# Binding a strand edge on an acyl-CoA thioesterase

An exposed β-strand offers backbone hydrogen bonds, but water already satisfies them. A binder has to replace that water while fitting the mix of oily and charged side chains nearby. That is the problem posed by this acyl-CoA thioesterase from Paracoccaceae.

Target sequence: MNDANWPGPDSRPAILTVARPAEAGRGNTVFGGWIMAQFDHAAGRAGRGIAGQCVIRAVQEMQFHAALPVGSDFAVHAREISRGRTSFTLELVGLANPDHAPVLIATARFIMVAIDEQGGPRALVA

Starting binder sequence: SIEERVFYFPNPSGKEAKAPVKVERDGDSVLVRLLLENVPASLQAEAMEKVYGFLNDPVERIRRSN

The predicted pose of the binder on its target:
């Protein structure tokens, strides 16, 4: 399955940034809230490309696998793995130092809902 | 279940707008779940900012206790 190879060396992340000292908690480790904020931003970018205007309904599960050291490059990849009538699920992966010995920091599934101009649910285009 | 919080928001529609969040150990990792209930799109950014603030210490604390 393509799932076993994603994200691969040629995958483009939705977010690529650097974890600055202001984002750290104790022990020079980046706050979990900051990491989730990057996932949120990645979901918004990917979701707009997939469905236009959308919102987060749920973080179905987000797992933090390893600490993210301050100063690390941080990349968040996102892809659609399923869809219903108005909702779609994104799989997200956060990697430290993606260009050199990348480390898996966090993974998640976000439930997204496409919305109309009034903020109500909007049917996805098949 | 190690740490839970529910955030509430004003909702002109009269429906209770809330964001339950749960942080717990899952083996050697930390698991977070969040649901945005009746939160209008205009308030999503505010809701997520509150969730981020809540997560900062509990995620690290739970992971270190492994």
């Amino acid at each position: 399955m393509n799932d076993a190879n994603w994200p691969g060396p040629d995958s483009r992340p939705a977010i690529l940034t650097v974890a600055r000292p202001a984002e750290a908690g104790r022990g020079n480790t980046v706050f979990g809230g900051w990491i989730m904020a990057q996932f949120d931003h990645a979901a918004g970018r990917a979701g707009r490309g997939i469905a236009g205007q959308c919102v987060i309904r749920a973080v179905q599960e987000m797992q933090f696998h390893a600490a993210l050291p301050v100063g690390s490059d941080f990349a968040v990849h996102a892809r659609e793995i399923s869809r219903g009538r108005t909702s779609f699920t994104l799989e997200l992966v956060g990697l430290a130092n993606p260009d050199h010995a990348p480390v898996l920091i966090a993974t998640a599934r976000f439930i997204m809902v496409a919305i109309d101009e009034q903020g109500g649910p909007r049917a996805l285009v098949a | 279940s190690i740490e839970e919080r529910v955030f509430y928001f004003p909702n002109p529609s009269g429906k209770e707008a809330k964001a339950p969040v749960k942080v717990e150990r899952d083996g050697d990792s930390v698991l977070v779940r969040l649901l945005l209930e009746n939160v209008p799109a205009s308030l999503q950014a505010e809701a997520m900012e509150k969730v981020y603030g809540f997560l900062n210490d509990p995620v690290e604390r739970i992971r270190r206790s492994n």

The 66-residue minibinder pairs its third strand with target residues Arg57 to Phe64 and lays its helix against the target's Gly33 to Asp40. All structures and binding outcomes here are computed, not measured. Each trial alters the current lead, which at first is the starting design.

## The paired strand and the helix beside it

Q: Binder Leu36 rests on target Ile56 and pairs with the Arg57 backbone. Is predicted binding weaker or stronger with L36Q?

A: Weaker. Gln36 keeps the pairing, leans on Arg57 and hydrogen-bonds to Ile56's backbone, but no longer packs against Ile56. The polar bond probably fails to repay that lost nonpolar contact.

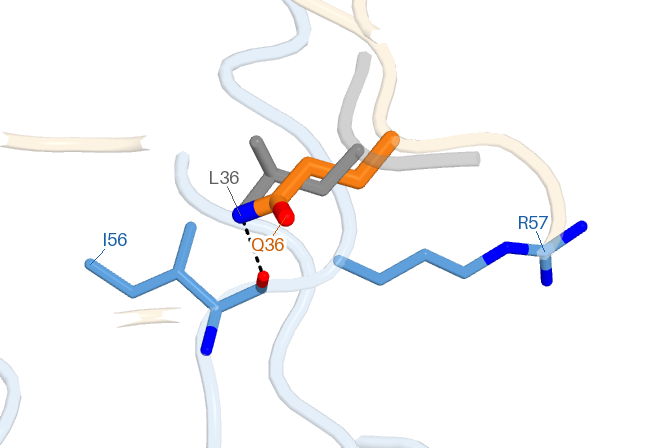
L36Q beside target Ile56 and Arg57, with the old side chain gray, the new one orange and target residues blue. Here and below, any dashes link polar atoms that lie close in one sampled model; the description keeps to bonds found in a majority of the models.

Q: Binder Leu55 lies against target Met36, while binder Arg64 grazes target Arg26 and Gly27. Is L55E+R64N likely to harm binding?

A: Yes, the predicted harm is large. Glu55 sits among target Gly32, Met36 and Phe64, Asn64 makes no lasting contact, and several strand contacts vanish. A carboxylate in such oily surroundings is a plausible cause, though neither swap is tested alone.

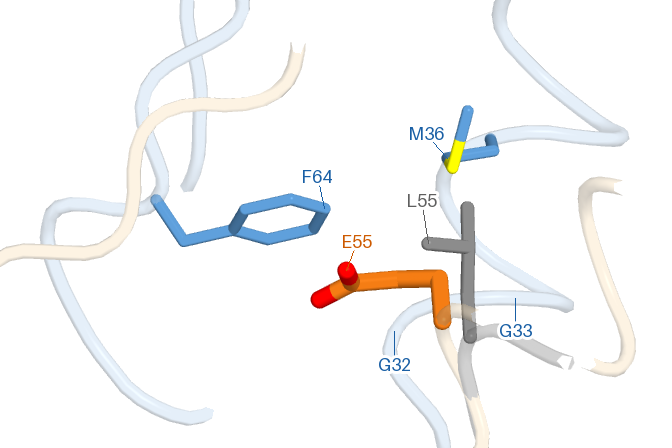
L55E with target Gly32, Gly33, Met36 and Phe64.

Q: Binder Val32 pairs with target Met62 and touches Phe64. Binder Gln44 touches target Val55 and Ile56, hydrogen-bonding to the latter's backbone. Does V32Y+Q44L retain less predicted affinity than the current lead?

A: Yes, far less. No reliable bound arrangement emerges, so there are no contacts to interpret. Tyrosine may be too bulky here, but the two swaps cannot be separated.

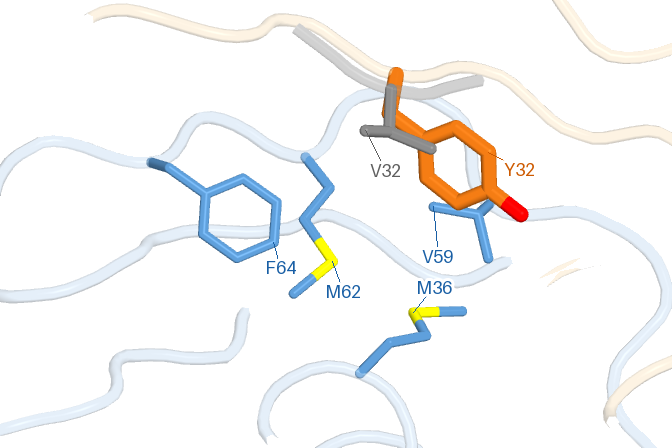
V32Y with target Met36, Val59, Met62 and Phe64.

Q: Binder Ser29 only brushes target Gln63, Phe64 and His65. Does S29D leave predicted binding unchanged?

A: Yes, essentially. Asp29 settles against Phe64 and His65 and hydrogen-bonds to the histidine, perhaps gaining no more than it pays to shed water. Ser29 stays.

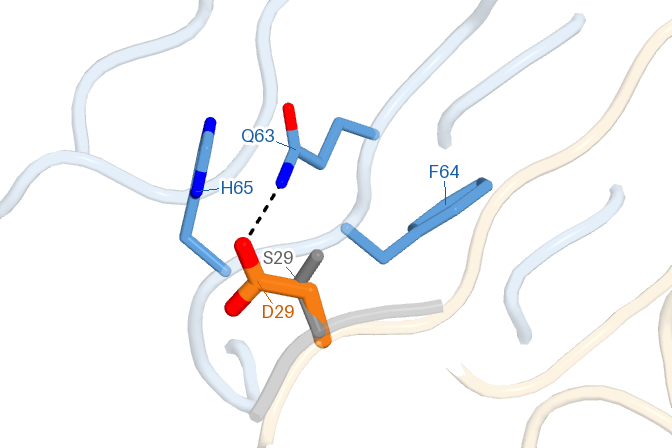
S29D near target Gln63, Phe64 and His65.

Q: Binder Leu31 presses against target Glu61. Does L31A outperform the current lead in modelled binding?

A: Yes, and it becomes the current lead. Ala31 merely skims target Glu61, Met62 and Gln63. Binder Arg33 gives up a hydrogen bond to the target's Gln60 backbone and lies against Glu61, which binder Asp26 also approaches despite their like charges. Removing an oily group from beside a carboxylate may suit this polar face.

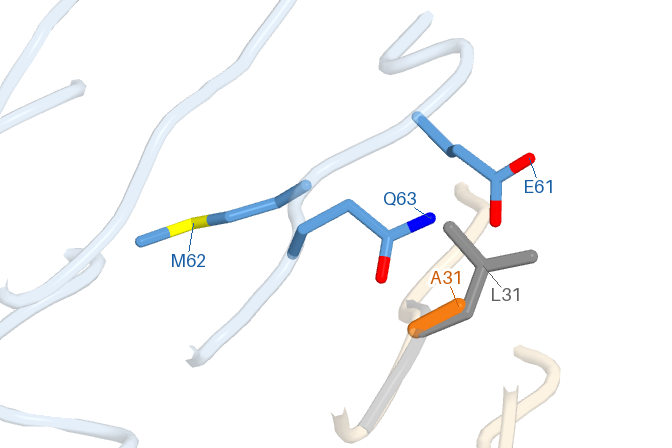
L31A facing target Glu61, Met62 and Gln63.

## The helix face

Q: Binder Tyr52 covers target Gly33, Met36, Ala37 and Asp40, hydrogen-bonding to the aspartate. Would Y52S disrupt binding?

A: No, predicted binding looks undisturbed, and Tyr52 stays. Ser52 touches only Gly33, but binder Met48 now meets target Met36 and Ile56, which may compensate for the missing ring.

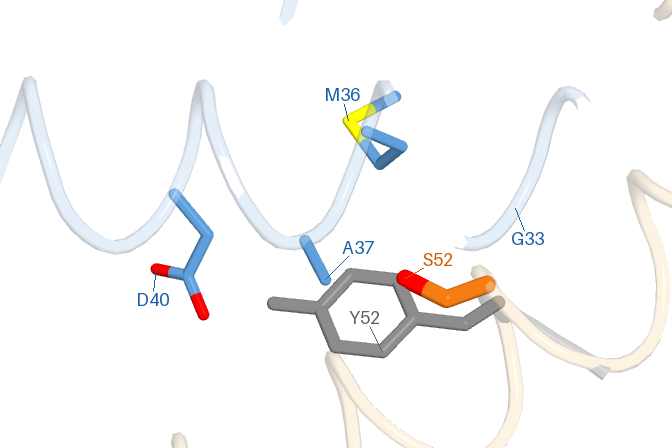
Y52S opposite target Gly33, Met36, Ala37 and Asp40.

Q: Binder Tyr52 and Leu55 share contact with target Met36. Is modelled binding weaker or stronger with Y52K+L55F?

A: Weaker. Lys52 forms a salt bridge with target Asp40, and Phe55 still touches Met36, but binder Val51 loses Met36 and binder Gln44 stops packing on target Ile56. Both losses also accompany Y52S, so they explain little. Phenylalanine may fit poorly, though lysine could share the blame.

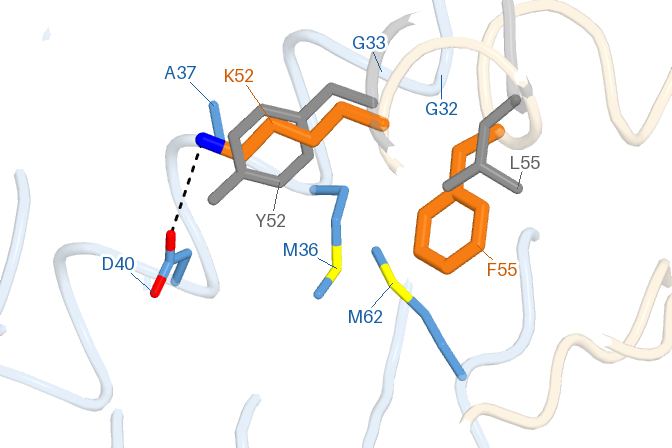
Y52K+L55F with target Gly32, Gly33, Met36, Ala37, Asp40 and Met62.

## The loops and the rim

Q: Binder Asp28, in a loop, only just reaches target His65. Is D28T likely to harm binding?

A: No, it is likely neutral and is not kept. Thr28 has no persistent partner, and contacts elsewhere reshuffle without apparent net effect.

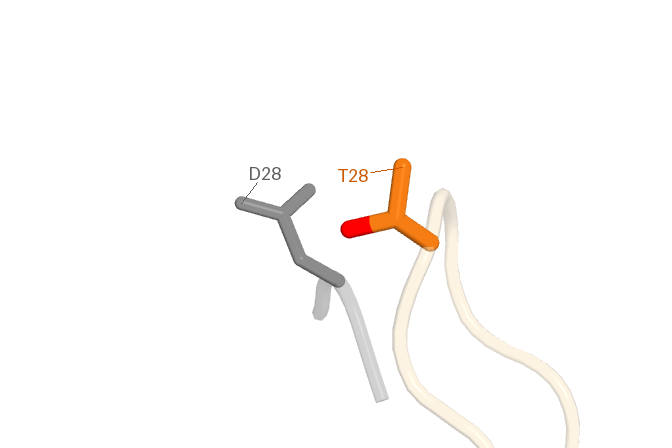
D28T, with no target residue near enough to draw.

Q: Binder Asn38, in another loop, has no lasting target contact. Does N38K retain less predicted affinity than the current lead?

A: No, about the same, so Asn38 stays. Lys38 also finds no partner, although binder Glu37 now pairs with the target's Arg57 backbone. The added charge probably remains in water.

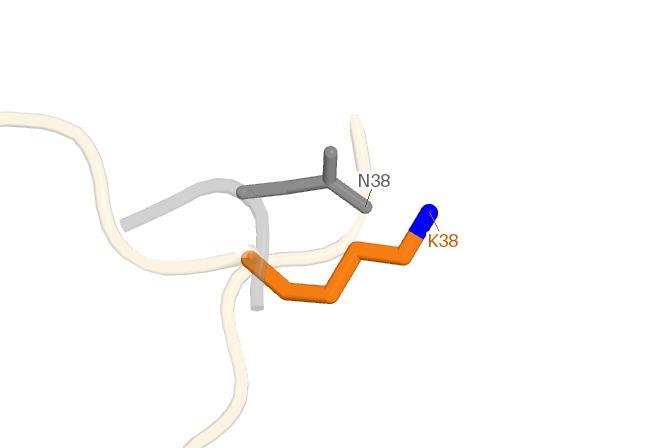
N38K, with no target residue within drawing range.

Q: Binder Glu60 sits at the fringe of target Arg26. Does E60D leave computed binding unchanged?

A: Yes, and Glu60 remains. Asp60 keeps both the charge and the glancing contact, so the target probably sees little difference.

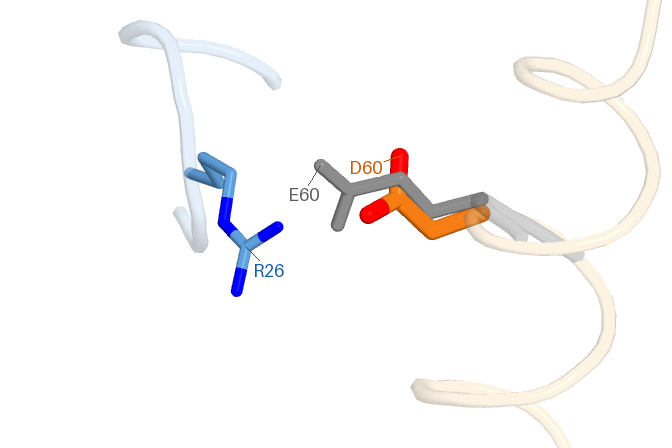
E60D near target Arg26.

Q: Binder Leu36 meets target Ile56 and the Arg57 backbone, while binder Glu60 grazes target Arg26. Does L36K+E60S outperform the current lead?

A: No, they are predicted to bind alike, and the current lead stands. Ser60 drifts out of contact. Lys36 keeps the pairing and, like glutamine, hydrogen-bonds to Ile56's backbone, but it also stays packed against Ile56. Its long hydrocarbon stem may substitute for leucine.

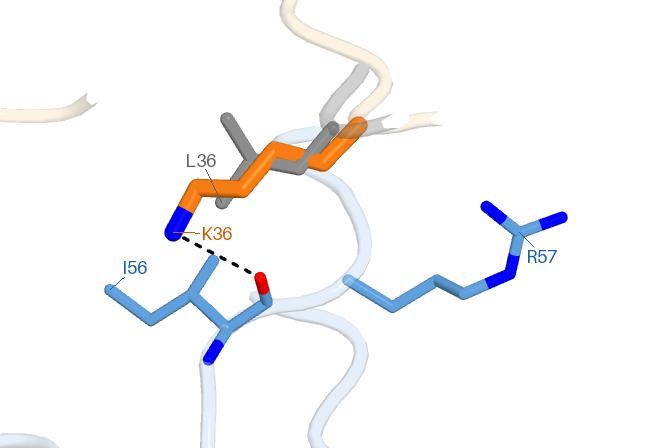
L36K beside target Ile56 and Arg57.

## Across the helix and strand

Q: Binder Gln44 contacts target Val55 and Ile56, and binder Tyr52 spans target Gly33 to Asp40. Would Q44T+Y52M disrupt binding?

A: No, modelled binding holds level, and neither swap is adopted. Thr44 keeps Val55 but loses Ile56. Met52 covers the same patch as tyrosine without bonding to Asp40. Neither original side-chain hydrogen bond appears essential.

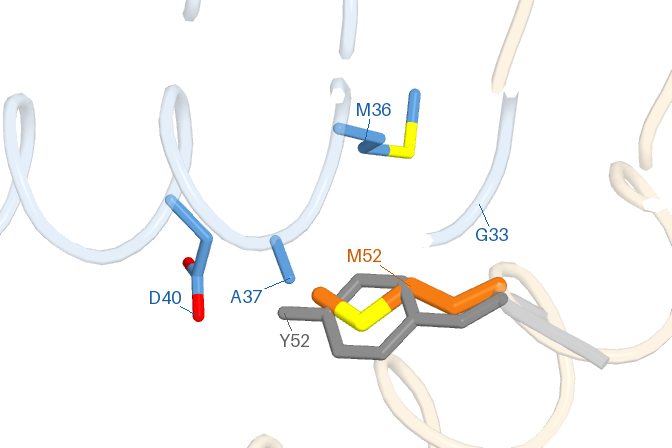
Y52M against target Gly33, Met36, Ala37 and Asp40.

Q: Binder Tyr52 and Leu55 both rest on target Met36. Is predicted binding weaker or stronger with Y52I+L55H?

A: Much weaker. Ile52 touches target Gly33 and Ala37, and His55 touches target Gly32, Gly33 and Phe64, so neither covers Met36. Every variant replacing Leu55 has fared worse, suggesting that leucine fits particularly well, though each carries a second swap.

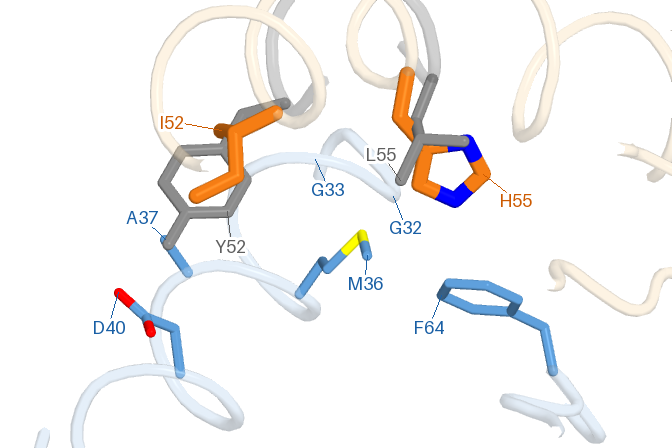
Y52I+L55H with target Gly32, Gly33, Met36, Ala37, Asp40 and Phe64.

Q: Binder Ala31 skims target Glu61 to Gln63, and binder Tyr52 reaches from target Gly33 to Asp40. Is A31F+Y52L likely to harm binding?

A: Yes, it is likely harmful. The binder's new Phe31 presses on target Glu61 and Gln63, while Leu52 keeps only Met36 and Ala37. Returning oily bulk to position 31 may undo alanine's benefit, but Y52L could contribute too.

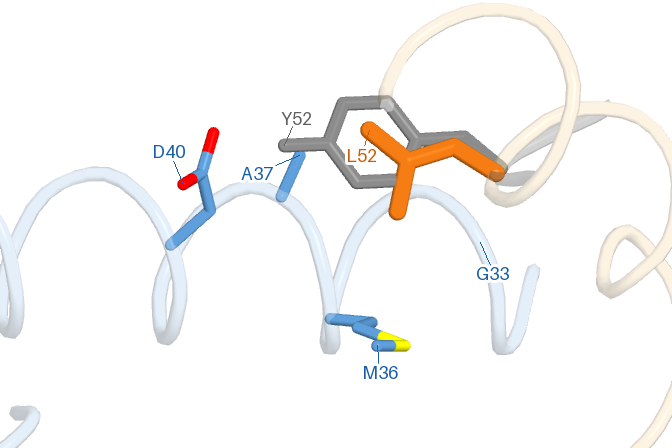
Y52L opposite target Gly33, Met36, Ala37 and Asp40.

Q: Binder Asp26 hydrogen-bonds to target Gln63 and lies near Glu61, which forms a salt bridge with binder Arg33. Does D26L+R33K retain less predicted affinity than the current lead?

A: No, about the same, and the pair is not kept. Leu26 hardly contacts the target, and Lys33 lies on Glu61 without the bridge. Relief of charge repulsion may offset the lost polar bonds.

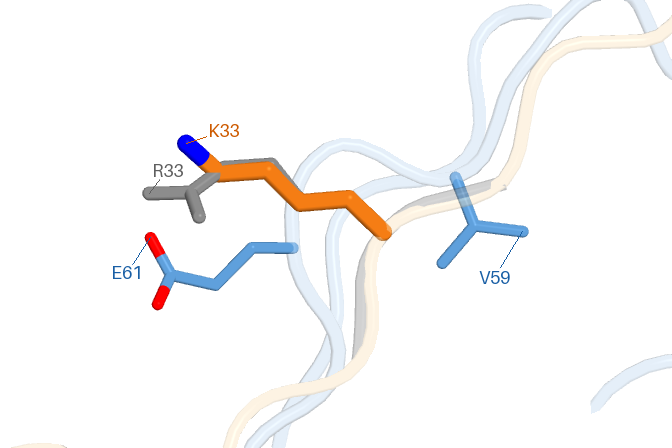
R33K with target Val59 and Glu61.

Q: Binder Pro58 and Arg64, both in the helix, have no steady partners in the current lead. Does P58A+R64H leave predicted binding unchanged?

A: No, it goes up, and both swaps are kept. Neither new residue holds a target contact, and binder Val51 loses target Met36, so contacts do not explain the gain. Alanine may steady the helix by restoring the backbone NH that proline lacks, but its effect is not isolated.

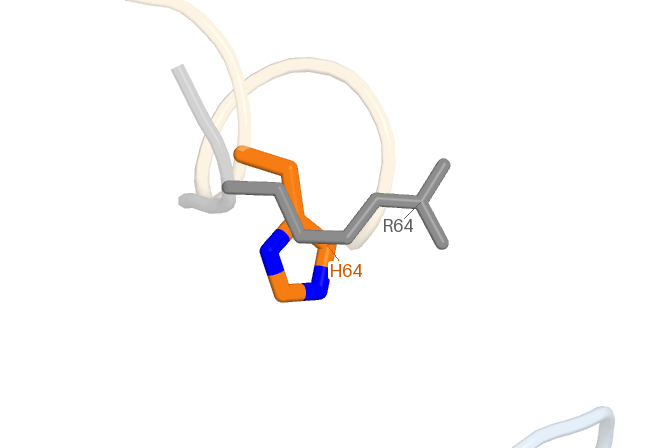
R64H, with no target residue close enough to show.

## The whole interface

The best design carries L31A+P58A+R64H. It has a confidently modelled interface and is predicted to bind far better than the start.

Final binder sequence: SIEERVFYFPNPSGKEAKAPVKVERDGDSVAVRLLLENVPASLQAEAMEKVYGFLNDAVERIRHSN

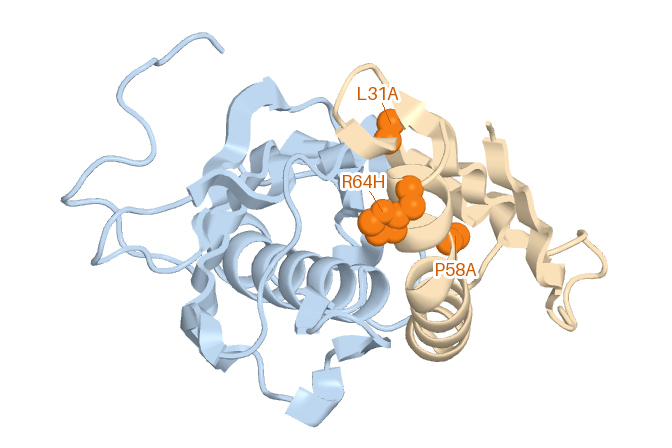
The final complex, with the target pale blue, the binder pale orange and side chains that differ from the start as orange spheres.

The predictions favor a binder strand whose positions 30, 32, 34 and 36 pair with the backbone of target Phe64, Met62, Val59 and Arg57. Nonpolar side chains accompany that pairing: binder Val32 on Phe64, Leu34 on Val59, and leucine or a similarly long hydrocarbon stem at 36 on Ile56. Binder position 31, facing target Glu61, does best small.

On the binder's helix, the predictions favor Leu55 against target Met36 and alanine at 58 together with histidine at 64. Binder Asn56 and Val59 remain, untested, against target Phe31 and Phe64. Position 52 tolerates tyrosine, serine or methionine, while the loop and rim swaps tried at 28, 29, 38 and 60 bring no predicted gain.

Glutamine at binder position 36 and oily bulk at 31 are disfavored. Judging from paired swaps only, so are charged or aromatic replacements for Leu55, and tyrosine at 32 combined with leucine at 44.